Minibinder variants against SsrA-binding protein

The binder covers a patch of SsrA-binding protein made of several strands and their adjoining loops and helices. Nonpolar side chains and exposed backbone lie among lysines, arginines and other polar residues.

The target sequence is: MKIIAANKKATYDYNISLKLDAGIVLTGSEVKSLRNISPSIKESYIEEKDAELWLKNCFIKKYASSSDKDNDPTRSRKLLVNRKELNKILGSIRRDGFSVVPITMFFSTKGFVKLSIGLGKGKKKYDKREDQKSKDWNRNKQRLLKNN

The starting design, a minibinder of 94 residues, is: SKEDGEYSAENKDYIVEIERYYDPEDGSVNYMIMVGDKDGEMPQRFYNIYADSEEKQEEAEEFVKELLELVADEESTLEEAKAAIESFIEELAQ

Predicted structure:
Amino acid sequence: MKIIAANKKATYDYNISLKLDAGIVLTGSEVKSLRNISPSIKESYIEEKDAELWLKNCFIKKYASSSDKDNDPTRSRKLLVNRKELNKILGSIRRDGFSVVPITMFFSTKGFVKLSIGLGKGKKKYDKREDQKSKDWNRNKQRLLKNN
Amino acid sequence: SKEDGEYSAENKDYIVEIERYYDPEDGSVNYMIMVGDKDGEMPQRFYNIYADSEEKQEEAEEFVKELLELVADEESTLEEAKAAIESFIEELAQ
């Protein structure tokens, strides 16, 4: 496993409840680029469309003088997870308000590019400090209001 | 089989990696197939084979064996492997 890029903001911005590895559909030019040039995944996001997952706004620098007219460095890229994983993700997005976020892009031991993705909910800035402590604080405040 | 598994085959030009997932809740099997080359000049592609019946699972298992044998043939190409997978997926959807 060799890390290509990491989205360090993911755990700052989201409470991640599930992490899993997804395949990603890439052109040969994109794979060659990723072996030599760091992509930008910090601004990328994942959308669901027609029960499929898509990596959006992930910048992969193309090699110079590409003749391919559709060689957009930020084109949408299809992601693959197994059926059980997909069903869980779709259910969480549609019913429970979760988002899917890119975490790490990496080369597998066999040399395939994969993307570690996380299922999570966004935090407000101040919620990053208030996970379990906020619940305990509210319980203690209620006790104080009851006591003299 | 009620077990997960991993398989791979390669020749001088390309590699295929297959991950088998068994779902104990409904008994279905998912084969995730990844196709590409080690040096990155060819497109990276992936496929799902979803088999929710015993008949489909037997067909998929036989296909996976045939695919691994095809890949091991040093004269086979990545495009032949992709075509075989795509044809099988289409047939299985019938």

All structures and binding effects here are model predictions, and experiments might show something different. The binder faces the target mainly with a sheet of four strands. Each candidate is made by substitution in the working design, the best binder so far, and is compared with it.

The first candidate has leucine in place of both Gln44 and Phe46, on the fourth strand. Gln44 hydrogen-bonds to the target backbone at Ile24, Leu26 and Val113, while Phe46 lies against target residues Gly23 to Val25 and Lys78 to Leu80. The model says the pair greatly weakens the interface. It finds no reliable placement for the binder. Leucine lacks both glutamine's amide and phenylalanine's broad ring, and either loss could matter.

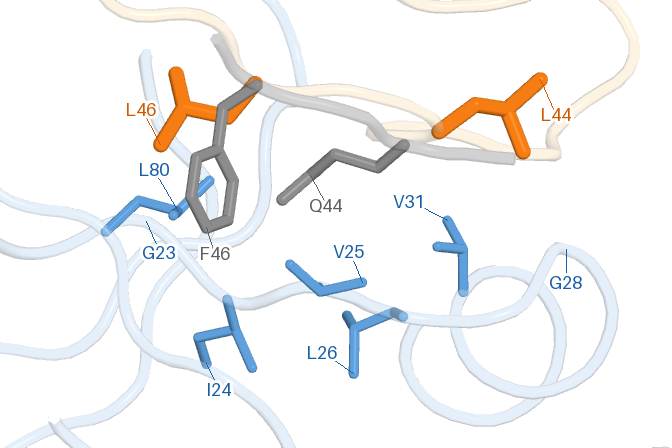
Leucine in place of Gln44 and Phe46 near target Ile24, Leu26 and Leu80, with old side chains gray, new ones orange and target residues blue. Here and below, any dashes link polar atoms that lie close in one sampled model; the text counts only contacts that most of the models share.

Next come arginine in place of Ser8, on the first strand, and glycine in place of Tyr21, on the second. Ser8 hydrogen-bonds to target Lys110, and Tyr21 rests on target Asn82. This set is predicted to underperform the working design, and its position on the target is uncertain. Arginine may repel the lysine, or glycine may loosen the strand.

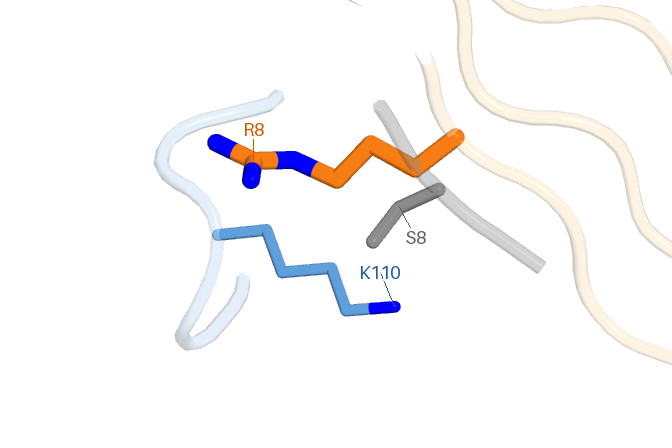
Arginine in place of Ser8, beside target Lys110.

Another candidate has glutamate in place of Lys12, a loop residue with no lasting target contact, and tryptophan in place of Met34, which meets target Phe112 from the third strand. Together they probably impair binding, according to the model. No dependable complex emerges, though the large indole could plausibly crowd Phe112.

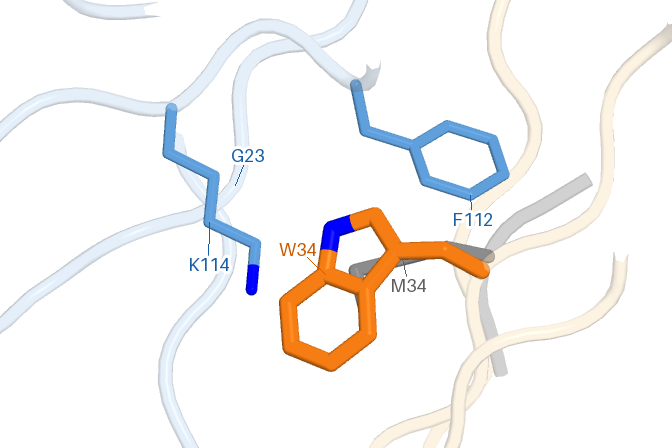
Tryptophan in place of Met34, with target Gly23, Phe112 and Lys114.

Glutamate in place of Met42 alters a loop residue that only grazes target Gly28. Against the working design, predicted binding is weaker. The binder's placement is unresolved, and so faint an original contact does not explain the loss.

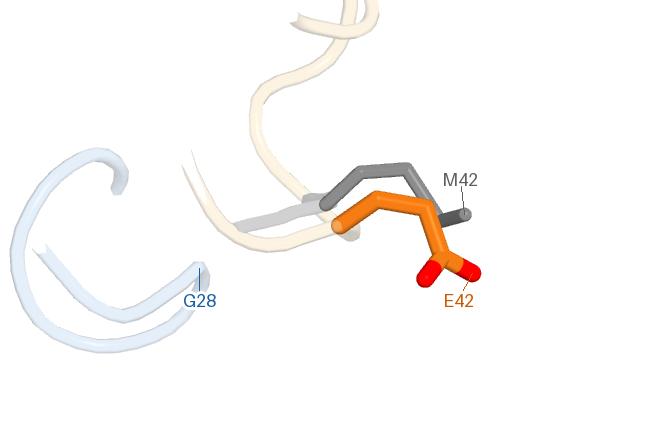
Glutamate in place of Met42, near target Gly28.

Leucine in place of Tyr21 removes the ring that rests on target Asn82. The model says this weakens the interface, and it offers no trustworthy new contacts. A purely nonpolar side chain may suit this polar part of the target less well than tyrosine does.

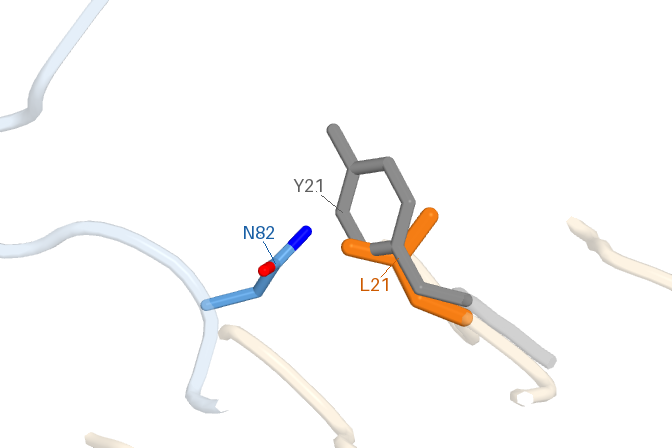
Leucine in place of Tyr21, beside target Asn82.

The next pair is arginine in place of Glu17 and phenylalanine in place of Glu41. Glu17, on the second strand, lies against target Lys110 and Phe112, while Glu41 reaches target Lys32 from a loop. The set falls far short of the working design in the prediction, with no settled binding geometry. Both substitutions remove a negative charge beside a target lysine, which probably spoils the charge match.

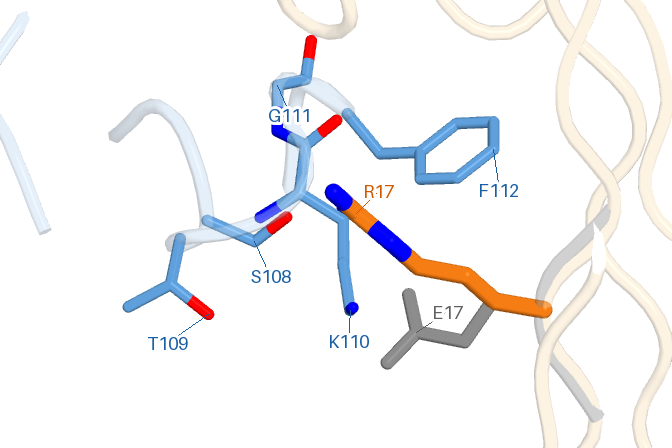
Arginine in place of Glu17, overlaid on the working design's pose, with target Ser108 to Phe112.

Methionine goes in place of both Val35 and Gln44. Val35, on the third strand, just brushes target Phe112, whereas Gln44 presses against it and bonds to the target backbone. The pair is expected to impair binding severely. The model cannot place this binder with confidence. Methionine has roughly glutamine's reach but cannot replace its side-chain hydrogen bonds, a plausible cause of the loss.

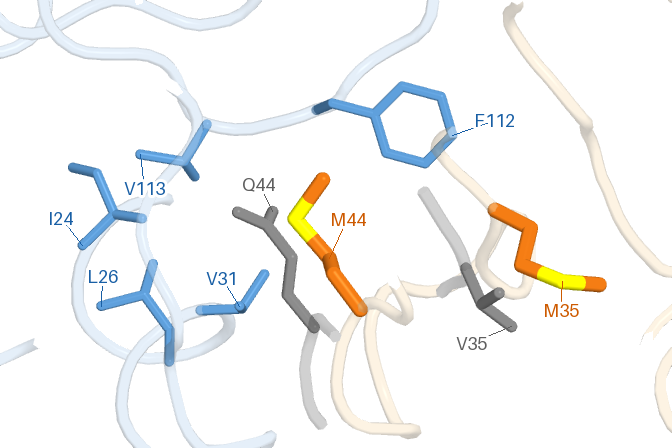
Methionine in place of Gln44 and Val35, with target Ile24, Leu26, Phe112 and Val113.

Methionine in place of Phe46 comes with glutamine in place of Tyr50, both on the fourth strand. Phe46 covers the target patch around Ile24 and Leu80, and Tyr50 leans on target Arg83. Computed binding is weaker than for the working design, and the new contacts are uncertain. Two flat rings give way to flexible chains that may cover these surfaces less well.

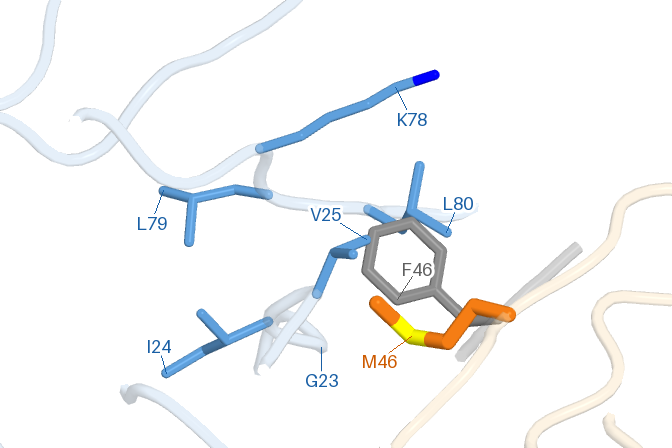
Methionine in place of Phe46, with target Gly23 to Val25 and Lys78 to Leu80.

Lysine in place of Tyr21 and alanine in place of Met34 change the residues that touch target Asn82 and Phe112, respectively. The model says the pair strengthens the interface, and both enter the working design. Lys21 forms a salt bridge with target Glu85, and Ala34 still touches Phe112. Binder Glu17 gains hydrogen bonds to target Ser108 and the Lys110 backbone, and binder Asp26 pairs with target Lys84. The binder gives up contacts from Glu19, Asn30 and Met32 to target Lys114, Arg83 and Asn82, respectively. The new charge pairs, an easier fit over Phe112, or both could account for the gain.

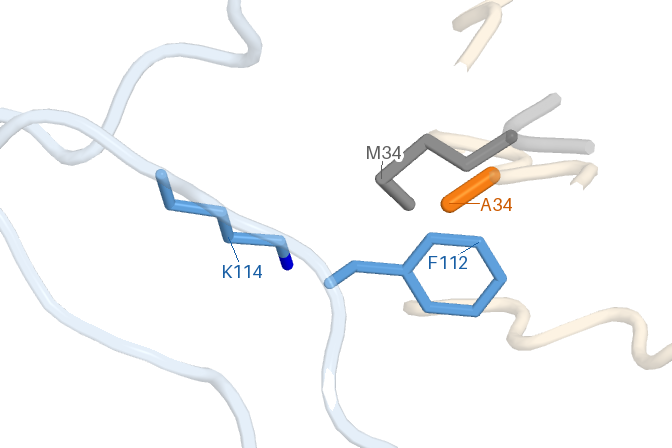
Alanine in place of Met34, with target Phe112 and Lys114.

The following candidate has glycine in place of Ala34 and lysine in place of Gln44. Both old residues touch target Phe112, and Gln44 also bonds to the target backbone. The set is predicted to underperform the working design by a wide margin. No clear bound arrangement appears. Lysine cannot both donate and accept hydrogen bonds as an amide does, and glycine removes the remaining side chain at position 34, so either may contribute.

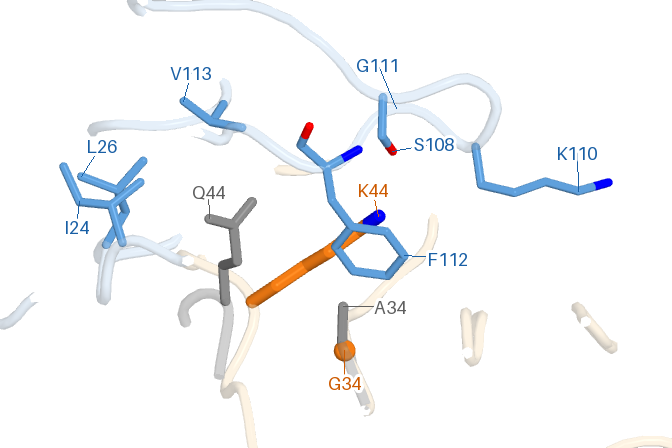
Lysine in place of Gln44 and glycine in place of Ala34, overlaid on the working design's pose, with target Ile24, Leu26, Phe112 and Val113.

Threonine in place of Ile15 accompanies tyrosine in place of Ala34. Ile15, on the second strand, contacts target Lys110 and shares target Phe112 with Ala34. In the model, the pair probably does great harm to binding. Its bound position is undetermined. Threonine offers less nonpolar surface, and tyrosine may be too large for the space beside Phe112.

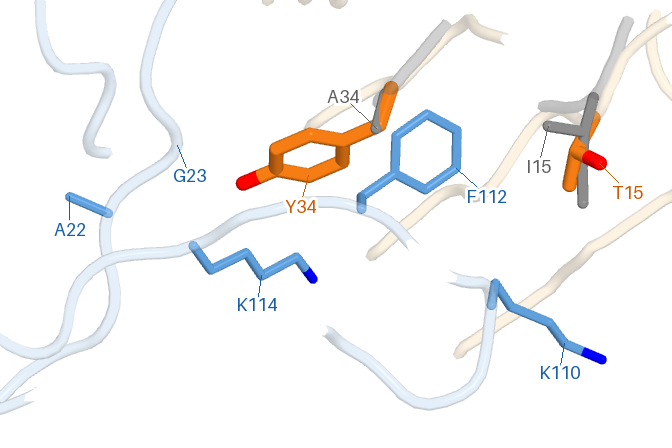
Tyrosine in place of Ala34 and threonine in place of Ile15, with target Lys110, Phe112 and Lys114.

Glycine in place of Pro43 changes the loop just before the fourth strand, where proline skims target Leu26, Thr27 and Gly28. Relative to the working design, predicted binding is stronger, and the glycine is kept. It lightly touches the same residues and target Val31. Binder Asn30 regains its hydrogen bond to the target Arg83 backbone, while binder Asn48 loses contacts with target Leu80 and Val81. The contacts give no clear explanation, though a more flexible loop may help the adjoining strand settle.

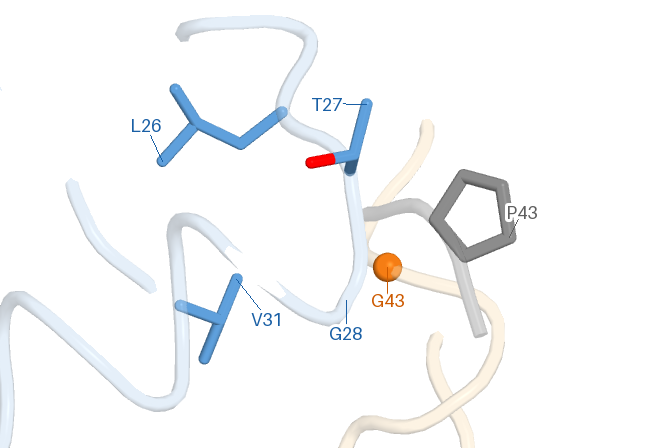
Glycine in place of Pro43, with target Leu26, Thr27, Gly28 and Val31.

Next are tryptophan in place of Ile15, which touches target Lys110 and Phe112, and lysine in place of Tyr50, which lies along target Arg83. The model says these weaken the interface sharply. Trp15 retains only the Phe112 contact, and Lys50 scarcely reaches Arg83. The salt bridges from binder Glu17 to target Lys114 and binder Lys21 to target Glu85 disappear, although binder Glu41 and Asn48 gain hydrogen bonds to the target backbone. Added bulk at position 15 or charge repulsion at 50 may shift the sheet.

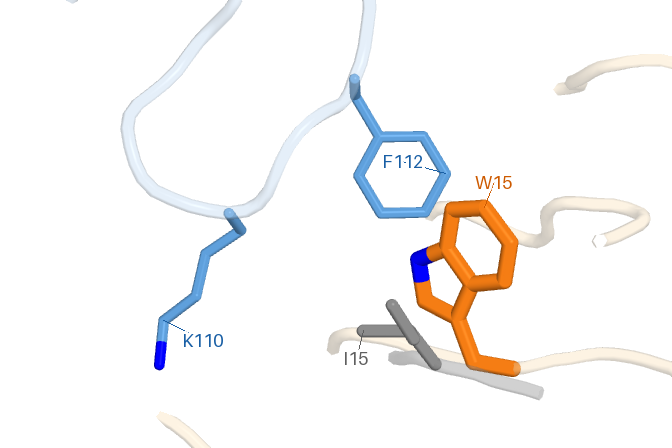
Tryptophan in place of Ile15, with target Lys110 and Phe112.

Phenylalanine in place of Gln44 and glutamine in place of Tyr50 alter the residues that bond to the target backbone and rest on target Arg83, respectively. This set ranks far below the working design in the prediction, without a credible docked structure. A ring at position 44 cannot make the amide's hydrogen bonds and may not fit, though losing the tyrosine could also matter.

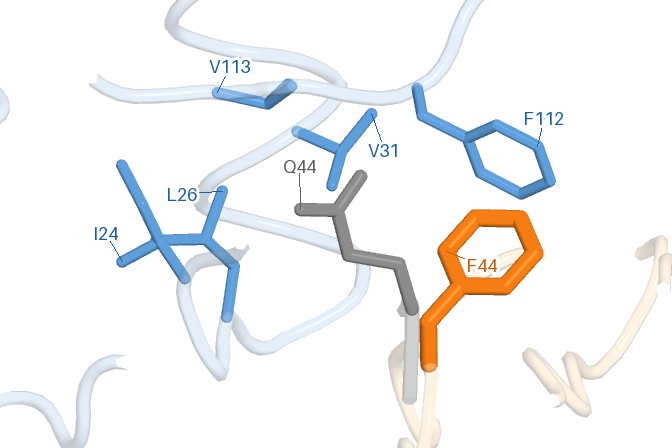
Phenylalanine in place of Gln44, with target Ile24, Leu26, Val31, Phe112 and Val113.

Isoleucine in place of Val35 is paired with glutamine in place of Arg45, on the fourth strand. The old residues make only glancing contact with target Phe112 and Val25, respectively. The pair is expected to improve binding, and both join the working design. Ile35 remains marginal to the interface, but Gln45 now sits against Val25, and binder Glu41 gains contact with target Lys32. Removing a positive charge near a lysine-rich surface may help, as may isoleucine's packing within the binder.

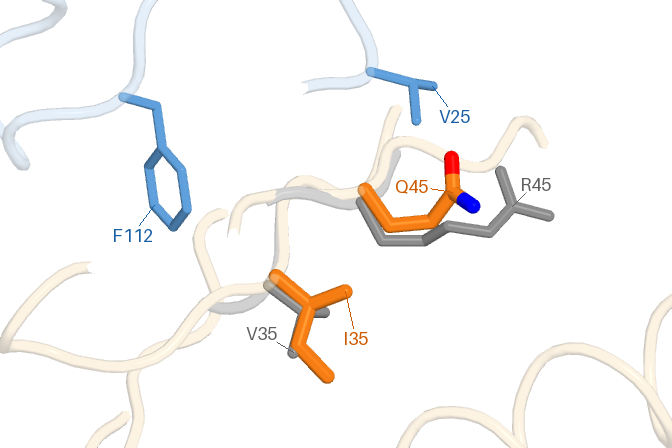
Glutamine in place of Arg45 and isoleucine in place of Val35, with target Val25 and Phe112.

Isoleucine in place of Ala34 enlarges a side chain that touches target Phe112. Compared with the working design, modelled binding is much weaker. Ile34 still meets Phe112, but binder Gln44 loses target Val31, binder Phe46 loses target Lys114, and target Asn82 trades contact with binder Asn48 for Met32. The branched side chain seems to nudge the neighboring fourth strand out of position.

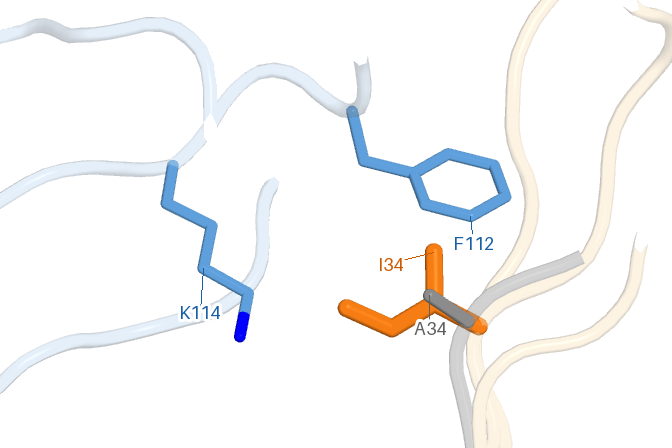
Isoleucine in place of Ala34, with target Phe112 and Lys114.

Aspartate in place of Met32 comes with glutamate in place of Ala72. Met32, on the third strand, covers target Leu80 and Val81, while Ala72 lies in a helix and has no consistent target contact. The set is predicted to underperform the working design badly. Asp32 sits near the like charge of target Glu85, Glu72 stays out of the interface, and binder Asn48 picks up contact with Leu80. Repulsion and lost nonpolar packing at position 32 are the likeliest causes, though the substitutions are not tested separately.

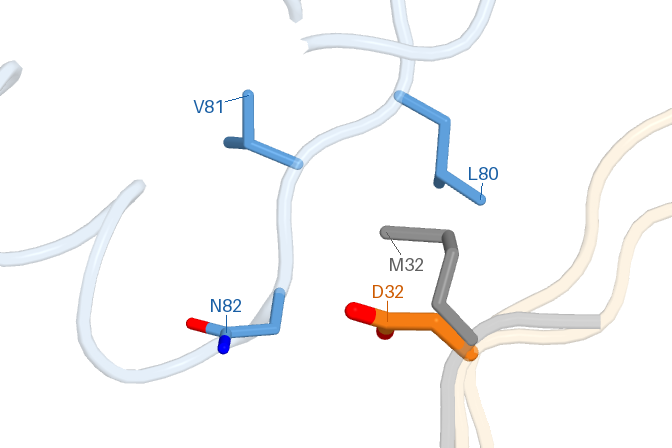
Aspartate in place of Met32, with target Leu80, Val81 and Asn82.

Another candidate has alanine in place of Glu17 and isoleucine in place of Gln44. Glu17 touches target Lys110 and Phe112 and forms a salt bridge with target Lys114, while Gln44 bonds to the target backbone. The model suggests that the pair greatly impairs binding. It yields no convincing complex. Neither new side chain can supply the polar interactions of the old one, which probably underlies the loss.

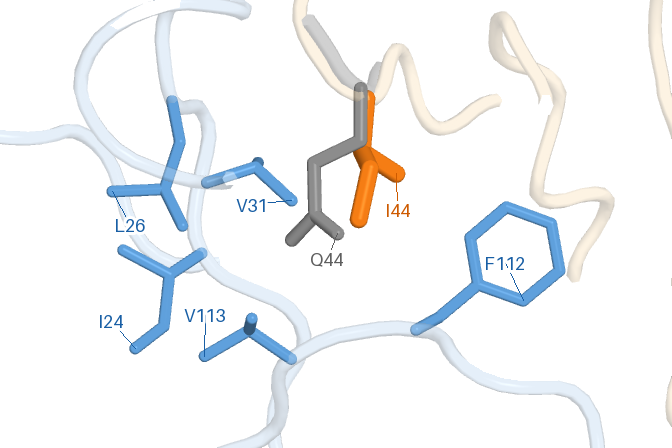
Isoleucine in place of Gln44, with target Ile24, Leu26, Val31, Phe112 and Val113.

The best design overall carries lysine in place of Tyr21, alanine in place of Met34, isoleucine in place of Val35, glycine in place of Pro43 and glutamine in place of Arg45. It ranks far above the starting design in the predictions, and its interface is modelled with confidence.

Its sequence is: SKEDGEYSAENKDYIVEIERKYDPEDGSVNYMIAIGDKDGEMGQQFYNIYADSEEKQEEAEEFVKELLELVADEESTLEEAKAAIESFIEELAQ

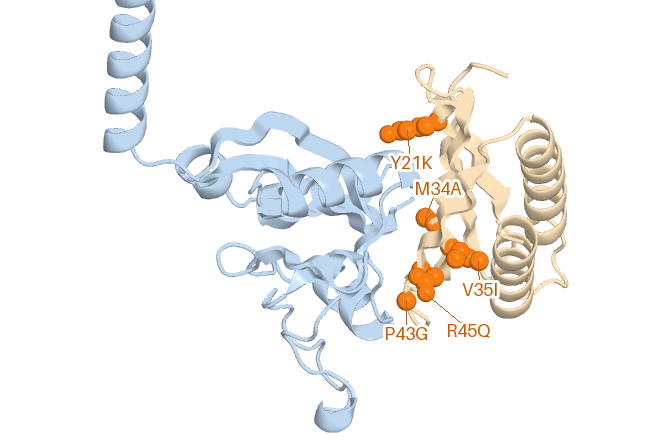
The whole final complex, with the target pale blue, the binder pale orange and side chains that differ from the start shown as orange spheres.

The predictions favor a binder whose fourth strand lies along the target backbone, with Gln44 hydrogen-bonding to target Ile24, Leu26 and Val113. Every candidate that replaces this glutamine fares far worse, although each also carries a second substitution. Around it, the favored design sets Phe46 and Met32 on the target's Leu80 patch, Ile15 and Ala34 on target Phe112, and Tyr50 on target Arg83. Single substitutions support alanine over isoleucine at binder position 34, glycine over proline at 43, and methionine over glutamate at 42.

At the rim, the predictions favor complementary charges: binder Lys21 against target Glu85, binder Glu17 against target Lys114, binder Glu41 against target Lys32, and binder Asp23, Glu25 and Asp26 around target Lys84. Neutral glutamine at 45 is favored together with isoleucine at 35. With the caution that most evidence comes from paired substitutions, the choices to avoid in the binder are losing the amide at 44 or the rings at 46 and 50, branched or aromatic bulk at 34, leucine or glycine at 21, an acid at 32, and positive charges facing the target's lysines and arginines.